Sequence changes in a nanobody against a Lactobacillaceae L7Ae family protein

The target was a ribosomal L7Ae/L30e/S12e/Gadd45 family protein from Lactobacillaceae.

Target sequence: MNNQKYLNLIGIAKRAGKVVTGEAIILNAIRKHHVALLIIASDTGQATTKKFIDKAGSYNVTYHHLITRQQLSDAIGAPRTMIGITDRGFAKKLTEIKNN

Starting nanobody, numbered sequentially along the chain: QVQLQESGGGLVQAGGSLRLSCVASGRTSSLGYAVWFRQAPGKERKFVAAISDTITMYAESVKGRFTISRDNAKNTVHLQMNSLKPEDTAVYYCHSRDFSTLADYWGKGTQVTVSS

All structures and binding changes below are computational predictions, not experimental observations.

1. With glutamate in place of the binder's Tyr33 and asparagine in place of Arg97, predicted recognition of the target was far poorer. Tyr33, in CDR1, had rested against the target's Asn8 and Ile12. Arg97, in CDR3, had hydrogen-bonded to the backbone of the target's Asp74 and Ala75, despite lying near the like charge of Arg15. The variant could not be placed reliably, but losing both a ring and a long hydrogen-bond donor could explain the drop.

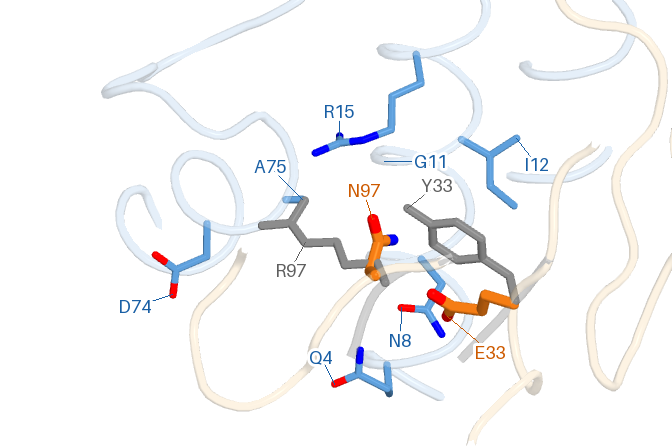
Glu33 and Asn97 are overlaid on the parent's pose near target Asn8, Ile12, Arg15, Asp74 and Ala75, with old side chains gray, new ones orange and target residues blue. Throughout, dashed lines are the polar contacts of just the one model drawn; only those that persist from model to model count as bonds in the text.

2. Phenylalanine in place of Tyr33 and aspartate in place of Ala50 likely made a far poorer binder than the parent sequence. Both original residues had touched the target's Ile12, and no dependable complex emerged. Phenylalanine only removes a hydroxyl, whereas aspartate in CDR2 would put a charge beside a hydrocarbon side chain, making it the likelier culprit.

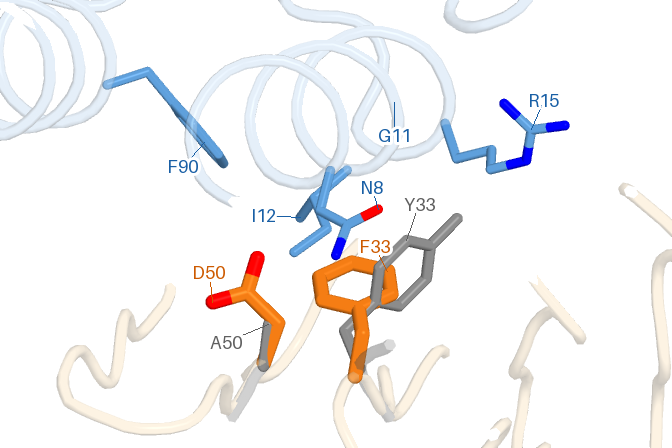
Phe33 and Asp50 are overlaid on the parent's pose near target Asn8, Ile12 and Arg15.

3. For leucine in place of Ile55 and glutamate in place of Arg97, the computed effect on binding was strongly unfavorable. Ile55, in CDR2, had leaned on the target's Lys93. Glutamate might seem a good partner for the target's Arg15, but it cannot donate the backbone hydrogen bonds that Arg97 had made. With the binding geometry uncertain, neither change could be singled out.

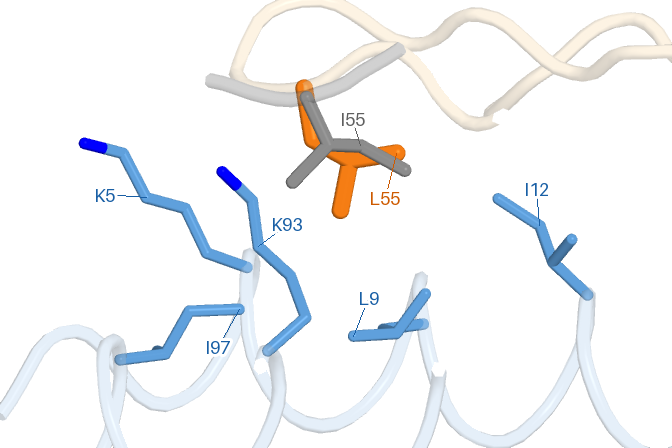
Leu55 is shown with target Lys5, Leu9, Ile12, Lys93 and Ile97.

4. Glutamine in place of Thr54, with lysine in place of Ile55, sharply weakened predicted affinity. These CDR2 residues had contacted the target's Lys5 and Lys93, respectively. The variant had no convincing placement, though adding a positive charge near target lysines while removing a hydrophobic side chain was plausibly costly.

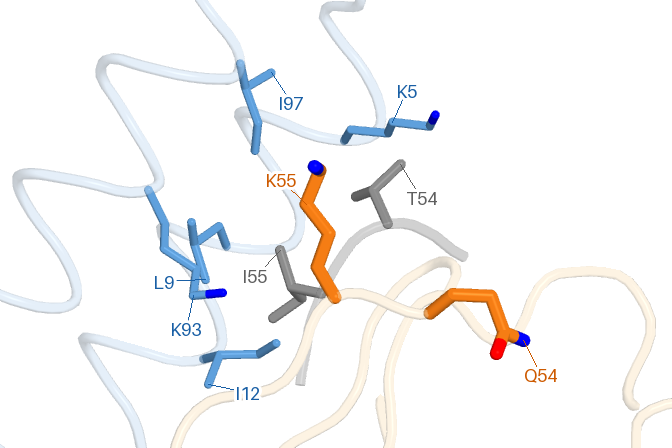
Gln54 and Lys55 are shown with target Lys5, Leu9, Ile12 and Lys93.

5. With glutamine in place of Tyr33 and glutamate in place of His95, predicted recognition was better. Gln33 kept the contact with the target's Ile12 and hydrogen-bonded to Arg15 and the backbone of Asn8. In CDR3, His95 had simply lain against Arg15, while Glu95 did so and added a salt bridge. The binder's Asp53 also paired with target Lys5, although Thr54 lost that lysine and Arg97 lost its bond to Asp74. Better polar pairing around Arg15 probably helped, and this variant became the parent sequence.

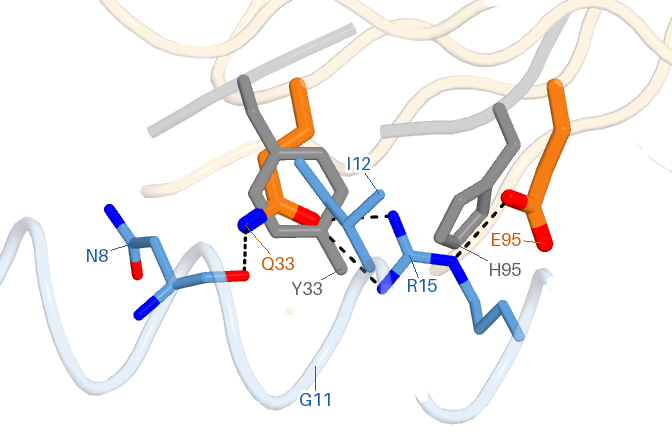
Gln33 and Glu95 are shown with target Asn8, Gly11, Ile12 and Arg15.

6. Glutamine in place of Arg97 and tyrosine in place of Phe99 likely gave a much poorer binder than the parent sequence. Arg97 had still been near the target's Arg15, and Phe99, also in CDR3, had sat against Asn8. Removing the apparent repulsion did not yield a credible complex. Either arginine's reach mattered or the added hydroxyl fitted badly, and the contacts did not settle which.

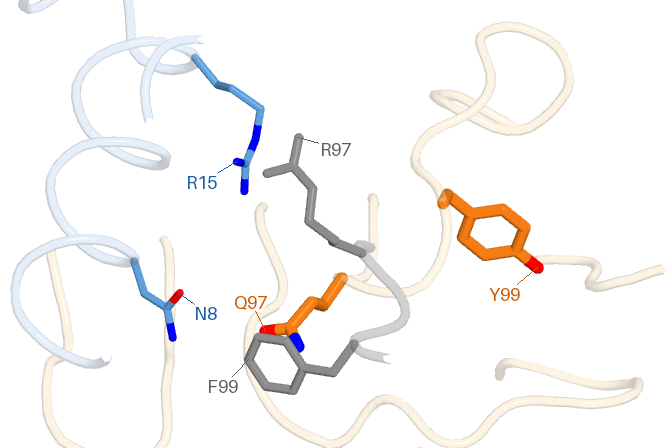
Gln97 and Tyr99 are overlaid on the parent's pose near target Asn8 and Arg15.

7. For isoleucine in place of Ala50 and threonine in place of Ser52, the modelled effect was strongly unfavorable for binding. Ala50 had touched the target's Ile12, while Ser52, also in CDR2, had only grazed Asn8 and Ile12. Both replacements are larger and branch close to the backbone, so crowding was a possibility, but the complex was too uncertain to confirm it.

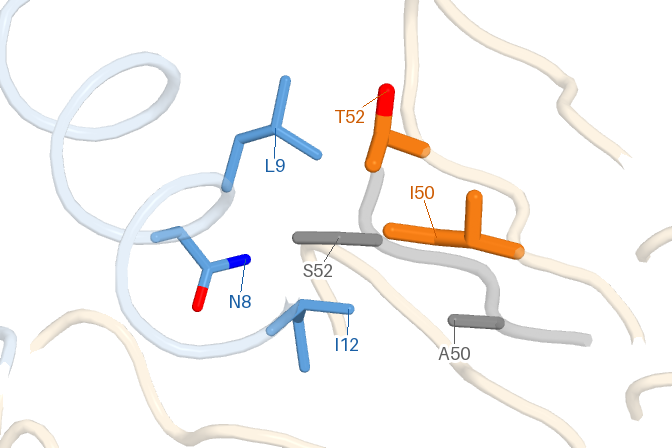
Ile50 and Thr52 are shown with target Asn8, Leu9 and Ile12.

8. Aspartate in place of Val35, with glutamine in place of Ile55, greatly weakened expected affinity. Val35, in CDR1, had just brushed the target's Arg15, and Ile55 had nestled among Lys5, Lys93 and Ile97. No trustworthy arrangement was found. Glutamine may have suited those hydrocarbon surfaces poorly, and aspartate may have been too sheltered to tolerate a charge without pairing well with Arg15.

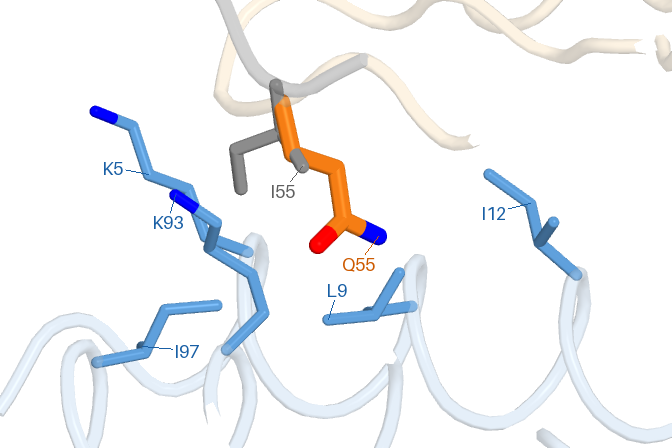
Gln55 is overlaid on the parent's pose near target Lys5, Lys93 and Ile97.

9. With asparagine in place of Gln33 and glutamine in place of Glu95, predicted recognition was far poorer. Gln33 had bridged the target's Asn8 and Arg15, and Glu95 had formed a salt bridge with Arg15. The variant did not settle into a clear position. Shortening one side chain and neutralizing the other probably undermined the hold on that arginine from both sides.

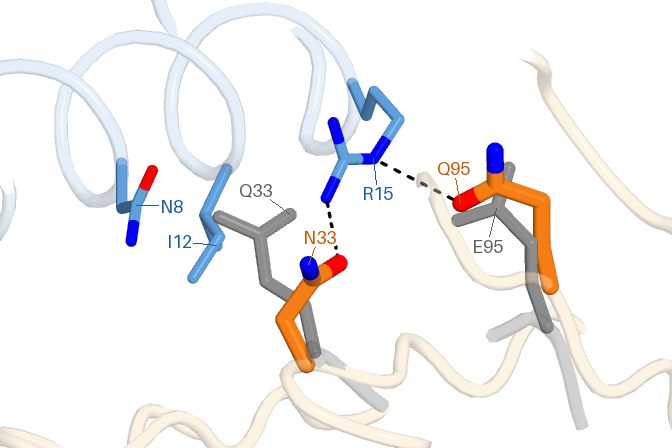
Asn33 and Gln95 are shown with target Asn8, Ile12 and Arg15.

10. Phenylalanine in place of Gln33 and leucine in place of Ser52 likely made a better binder than the parent sequence. Phe33 traded glutamine's hydrogen bonds for close contact with the target's Asn8, Ile12 and Arg15. Leu52 reached Lys5, Asn8, Leu9 and Ile12, a stretch that serine had hardly met. The binder's Arg97 regained its bond to Asp74 and Phe99 reached Gln4, while contacts from Phe47 to Phe90, Ile55 to Ile97 and Met57 to Lys93 disappeared. Fuller coverage of the target's first helix seemed to outweigh those losses, and both changes were carried forward.

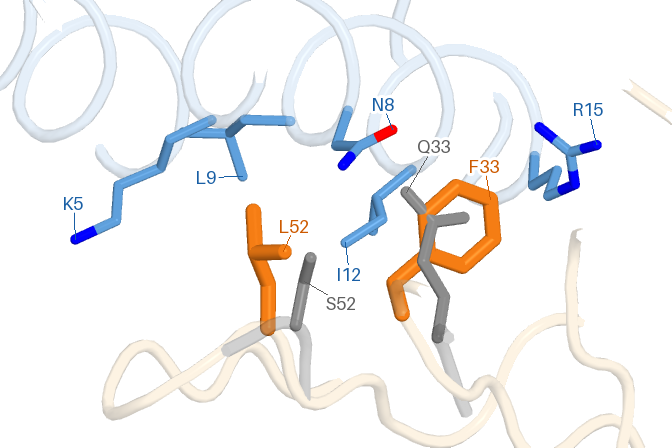
Phe33 and Leu52 are shown with target Lys5, Asn8, Leu9, Ile12 and Arg15.

11. For phenylalanine in place of Leu52 and leucine in place of Ile55, the computed effect on binding was strongly unfavorable. Phe52 touched the same target residues as leucine had. Leu55, however, lost isoleucine's contacts with Lys5 and Lys93 and found no stable replacement, and the binder's Ala50 came away from Ile12. The larger ring and the altered branching may together have disturbed the fit of CDR2.

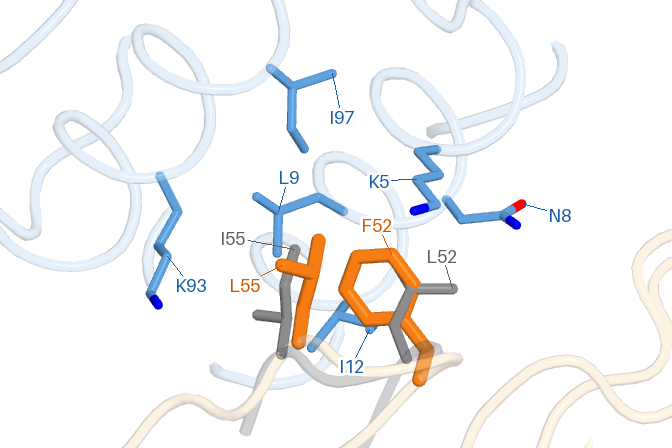
Phe52 and Leu55 are shown with target Lys5, Asn8, Leu9, Ile12 and Lys93.

12. Phenylalanine in place of Leu52, with methionine in place of Phe99, weakened predicted affinity. Here Phe52 retained the target's Lys5 and Asn8 but lost Leu9 and Ile12. Met99 lay against Asn8, whereas Phe99 had contacted Gln4. The smaller hydrophobic contact at position 52 suggested that a ring fitted less well than leucine, though methionine may have contributed.

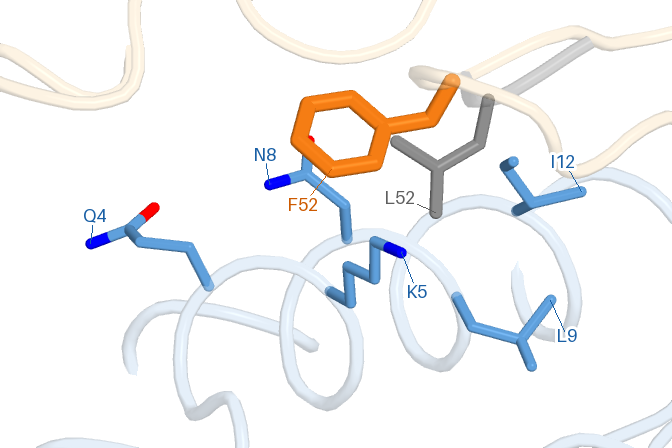
Phe52 is shown with target Gln4, Lys5, Asn8, Leu9 and Ile12.

13. With leucine in place of Phe33 and aspartate in place of Glu95, predicted recognition was far poorer. Leu33 kept the target's Ile12 but no longer reached Asn8 or Arg15. Asp95 preserved the salt bridge to Arg15 but lost glutamate's packing against it. The binder's Met57 regained Lys93, evidently without compensating. The result suggested that reach and surface contact mattered around Arg15, in addition to charge.

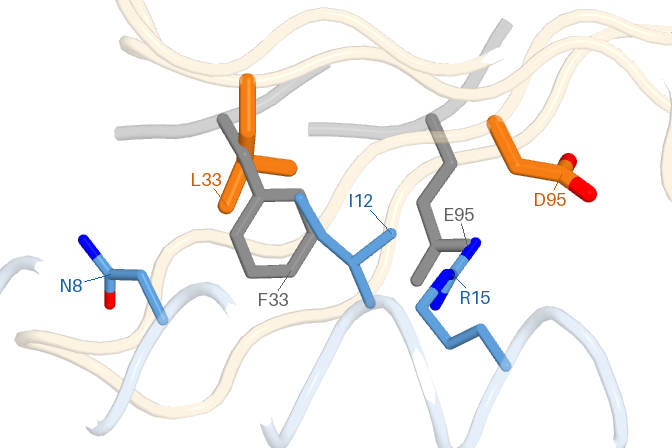
Leu33 and Asp95 are shown with target Asn8, Ile12 and Arg15.

14. Serine in place of Leu52 and arginine in place of Ala103 likely gave a better binder than the parent sequence. The restored serine only skimmed the target's Ile12, and CDR3 position 103 had no lasting target contact before or after. The nanobody shifted, bringing Phe33 onto the target's Gly11, Val35 onto Arg15 and Thr54 onto Leu9. Ala50 left Ile12, and Asp53 lost Lys5, including the salt bridge. The gain may have come from this repositioning, since neither new side chain explained it directly. This variant became the parent sequence.

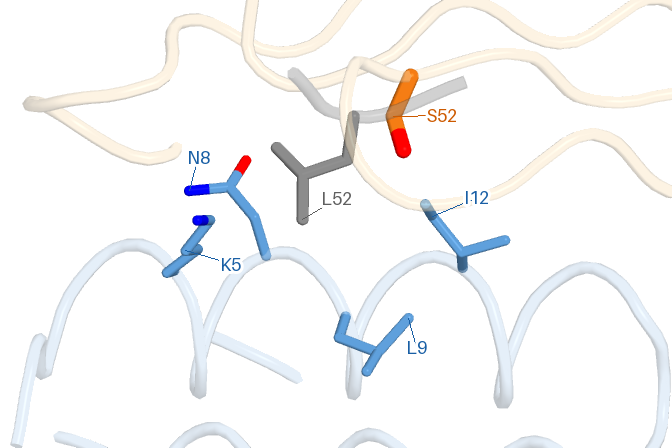
Ser52 is shown with target Lys5, Asn8, Leu9 and Ile12.

15. For threonine in place of both Arg97 and Asp98, the modelled effect was strongly unfavorable for binding. Arg97 had rested on the target's Ala75 and hydrogen-bonded to its backbone, while Asp98 had scarcely touched Asn8. The variant's position could not be established. Threonine was probably too short to reach Ala75, and adjacent branched residues could also have reshaped CDR3.

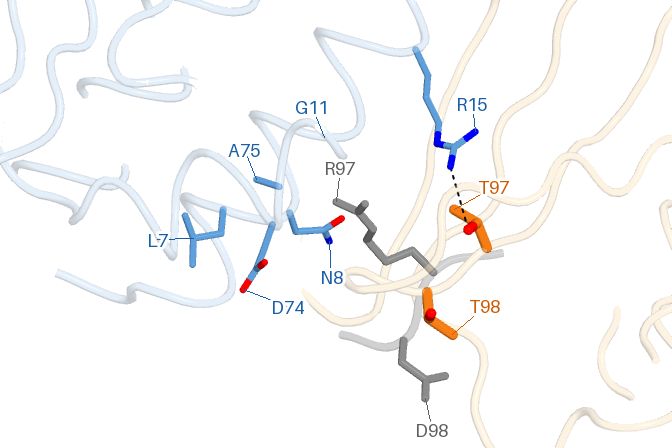
Thr97 and Thr98 are shown with target Asn8, Arg15, Asp74 and Ala75.

16. Aspartate in place of both Ser52 and Ser100 sharply weakened expected affinity. Asp52 pressed against the target's Ile12, which serine had only grazed, and CDR3 position 100 lost its backbone hydrogen bond to Gln4. The binder's Ala50 regained Ile12, but Val35 lost Arg15, Thr54 lost Leu9 and Ile55 lost Phe90. A charge against a hydrophobic residue, together with the lost bond, plausibly unsettled the interface.

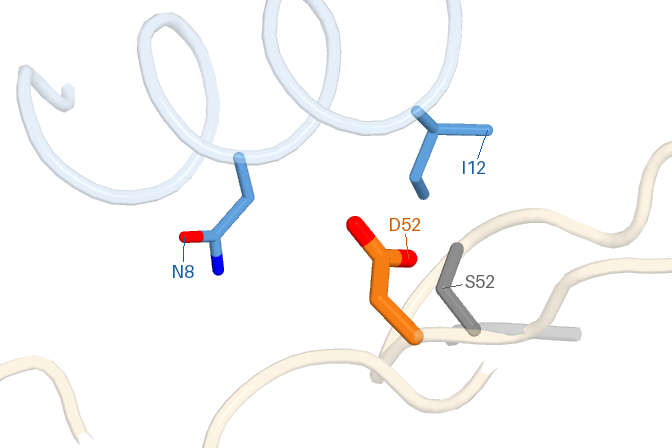
Asp52 is shown with target Asn8 and Ile12.

The best design overall was variant 14, predicted to bind far better than the starting nanobody, with a confidently modelled interface. Its net changes were phenylalanine in place of Tyr33, glutamate in place of His95 and arginine in place of Ala103.

Final sequence: QVQLQESGGGLVQAGGSLRLSCVASGRTSSLGFAVWFRQAPGKERKFVAAISDTITMYAESVKGRFTISRDNAKNTVHLQMNSLKPEDTAVYYCESRDFSTLRDYWGKGTQVTVSS

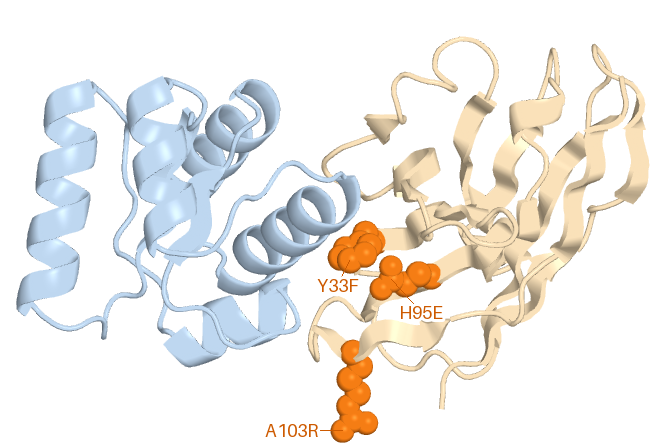
The final complex is shown with the target pale blue, the binder pale orange and side chains that differ from the start as orange spheres.

The predictions favored a binder that enclosed the target's Arg15, with salt bridges from Glu95 and Asp104 and packing from Phe33, Val35, Phe37 and Phe47. Position 33 did best with a side chain spanning Asn8, Ile12 and Arg15, as phenylalanine and glutamine did. Beside the arginine, hydrophobic Ile55 and Met57 covered the target's Ile12, Ala16 and Phe90 between them. In CDR3, Phe99 and Ser100 made backbone hydrogen bonds near Gln4, Leu102 met Leu7 and Asp74, and Arg97 held Ala75. Position 52 accepted serine or leucine, depending on the rest of the design.

Because changes came in pairs, the cautions are inferences. The predictions argued against acidic residues at binder positions 50 and 52 beside the target's Ile12, a ring at 52, and shortening or neutralizing Glu95. They also favored keeping Ile55 and Arg97: every variant replacing either fared far worse, even though Arg97 sat near a like charge.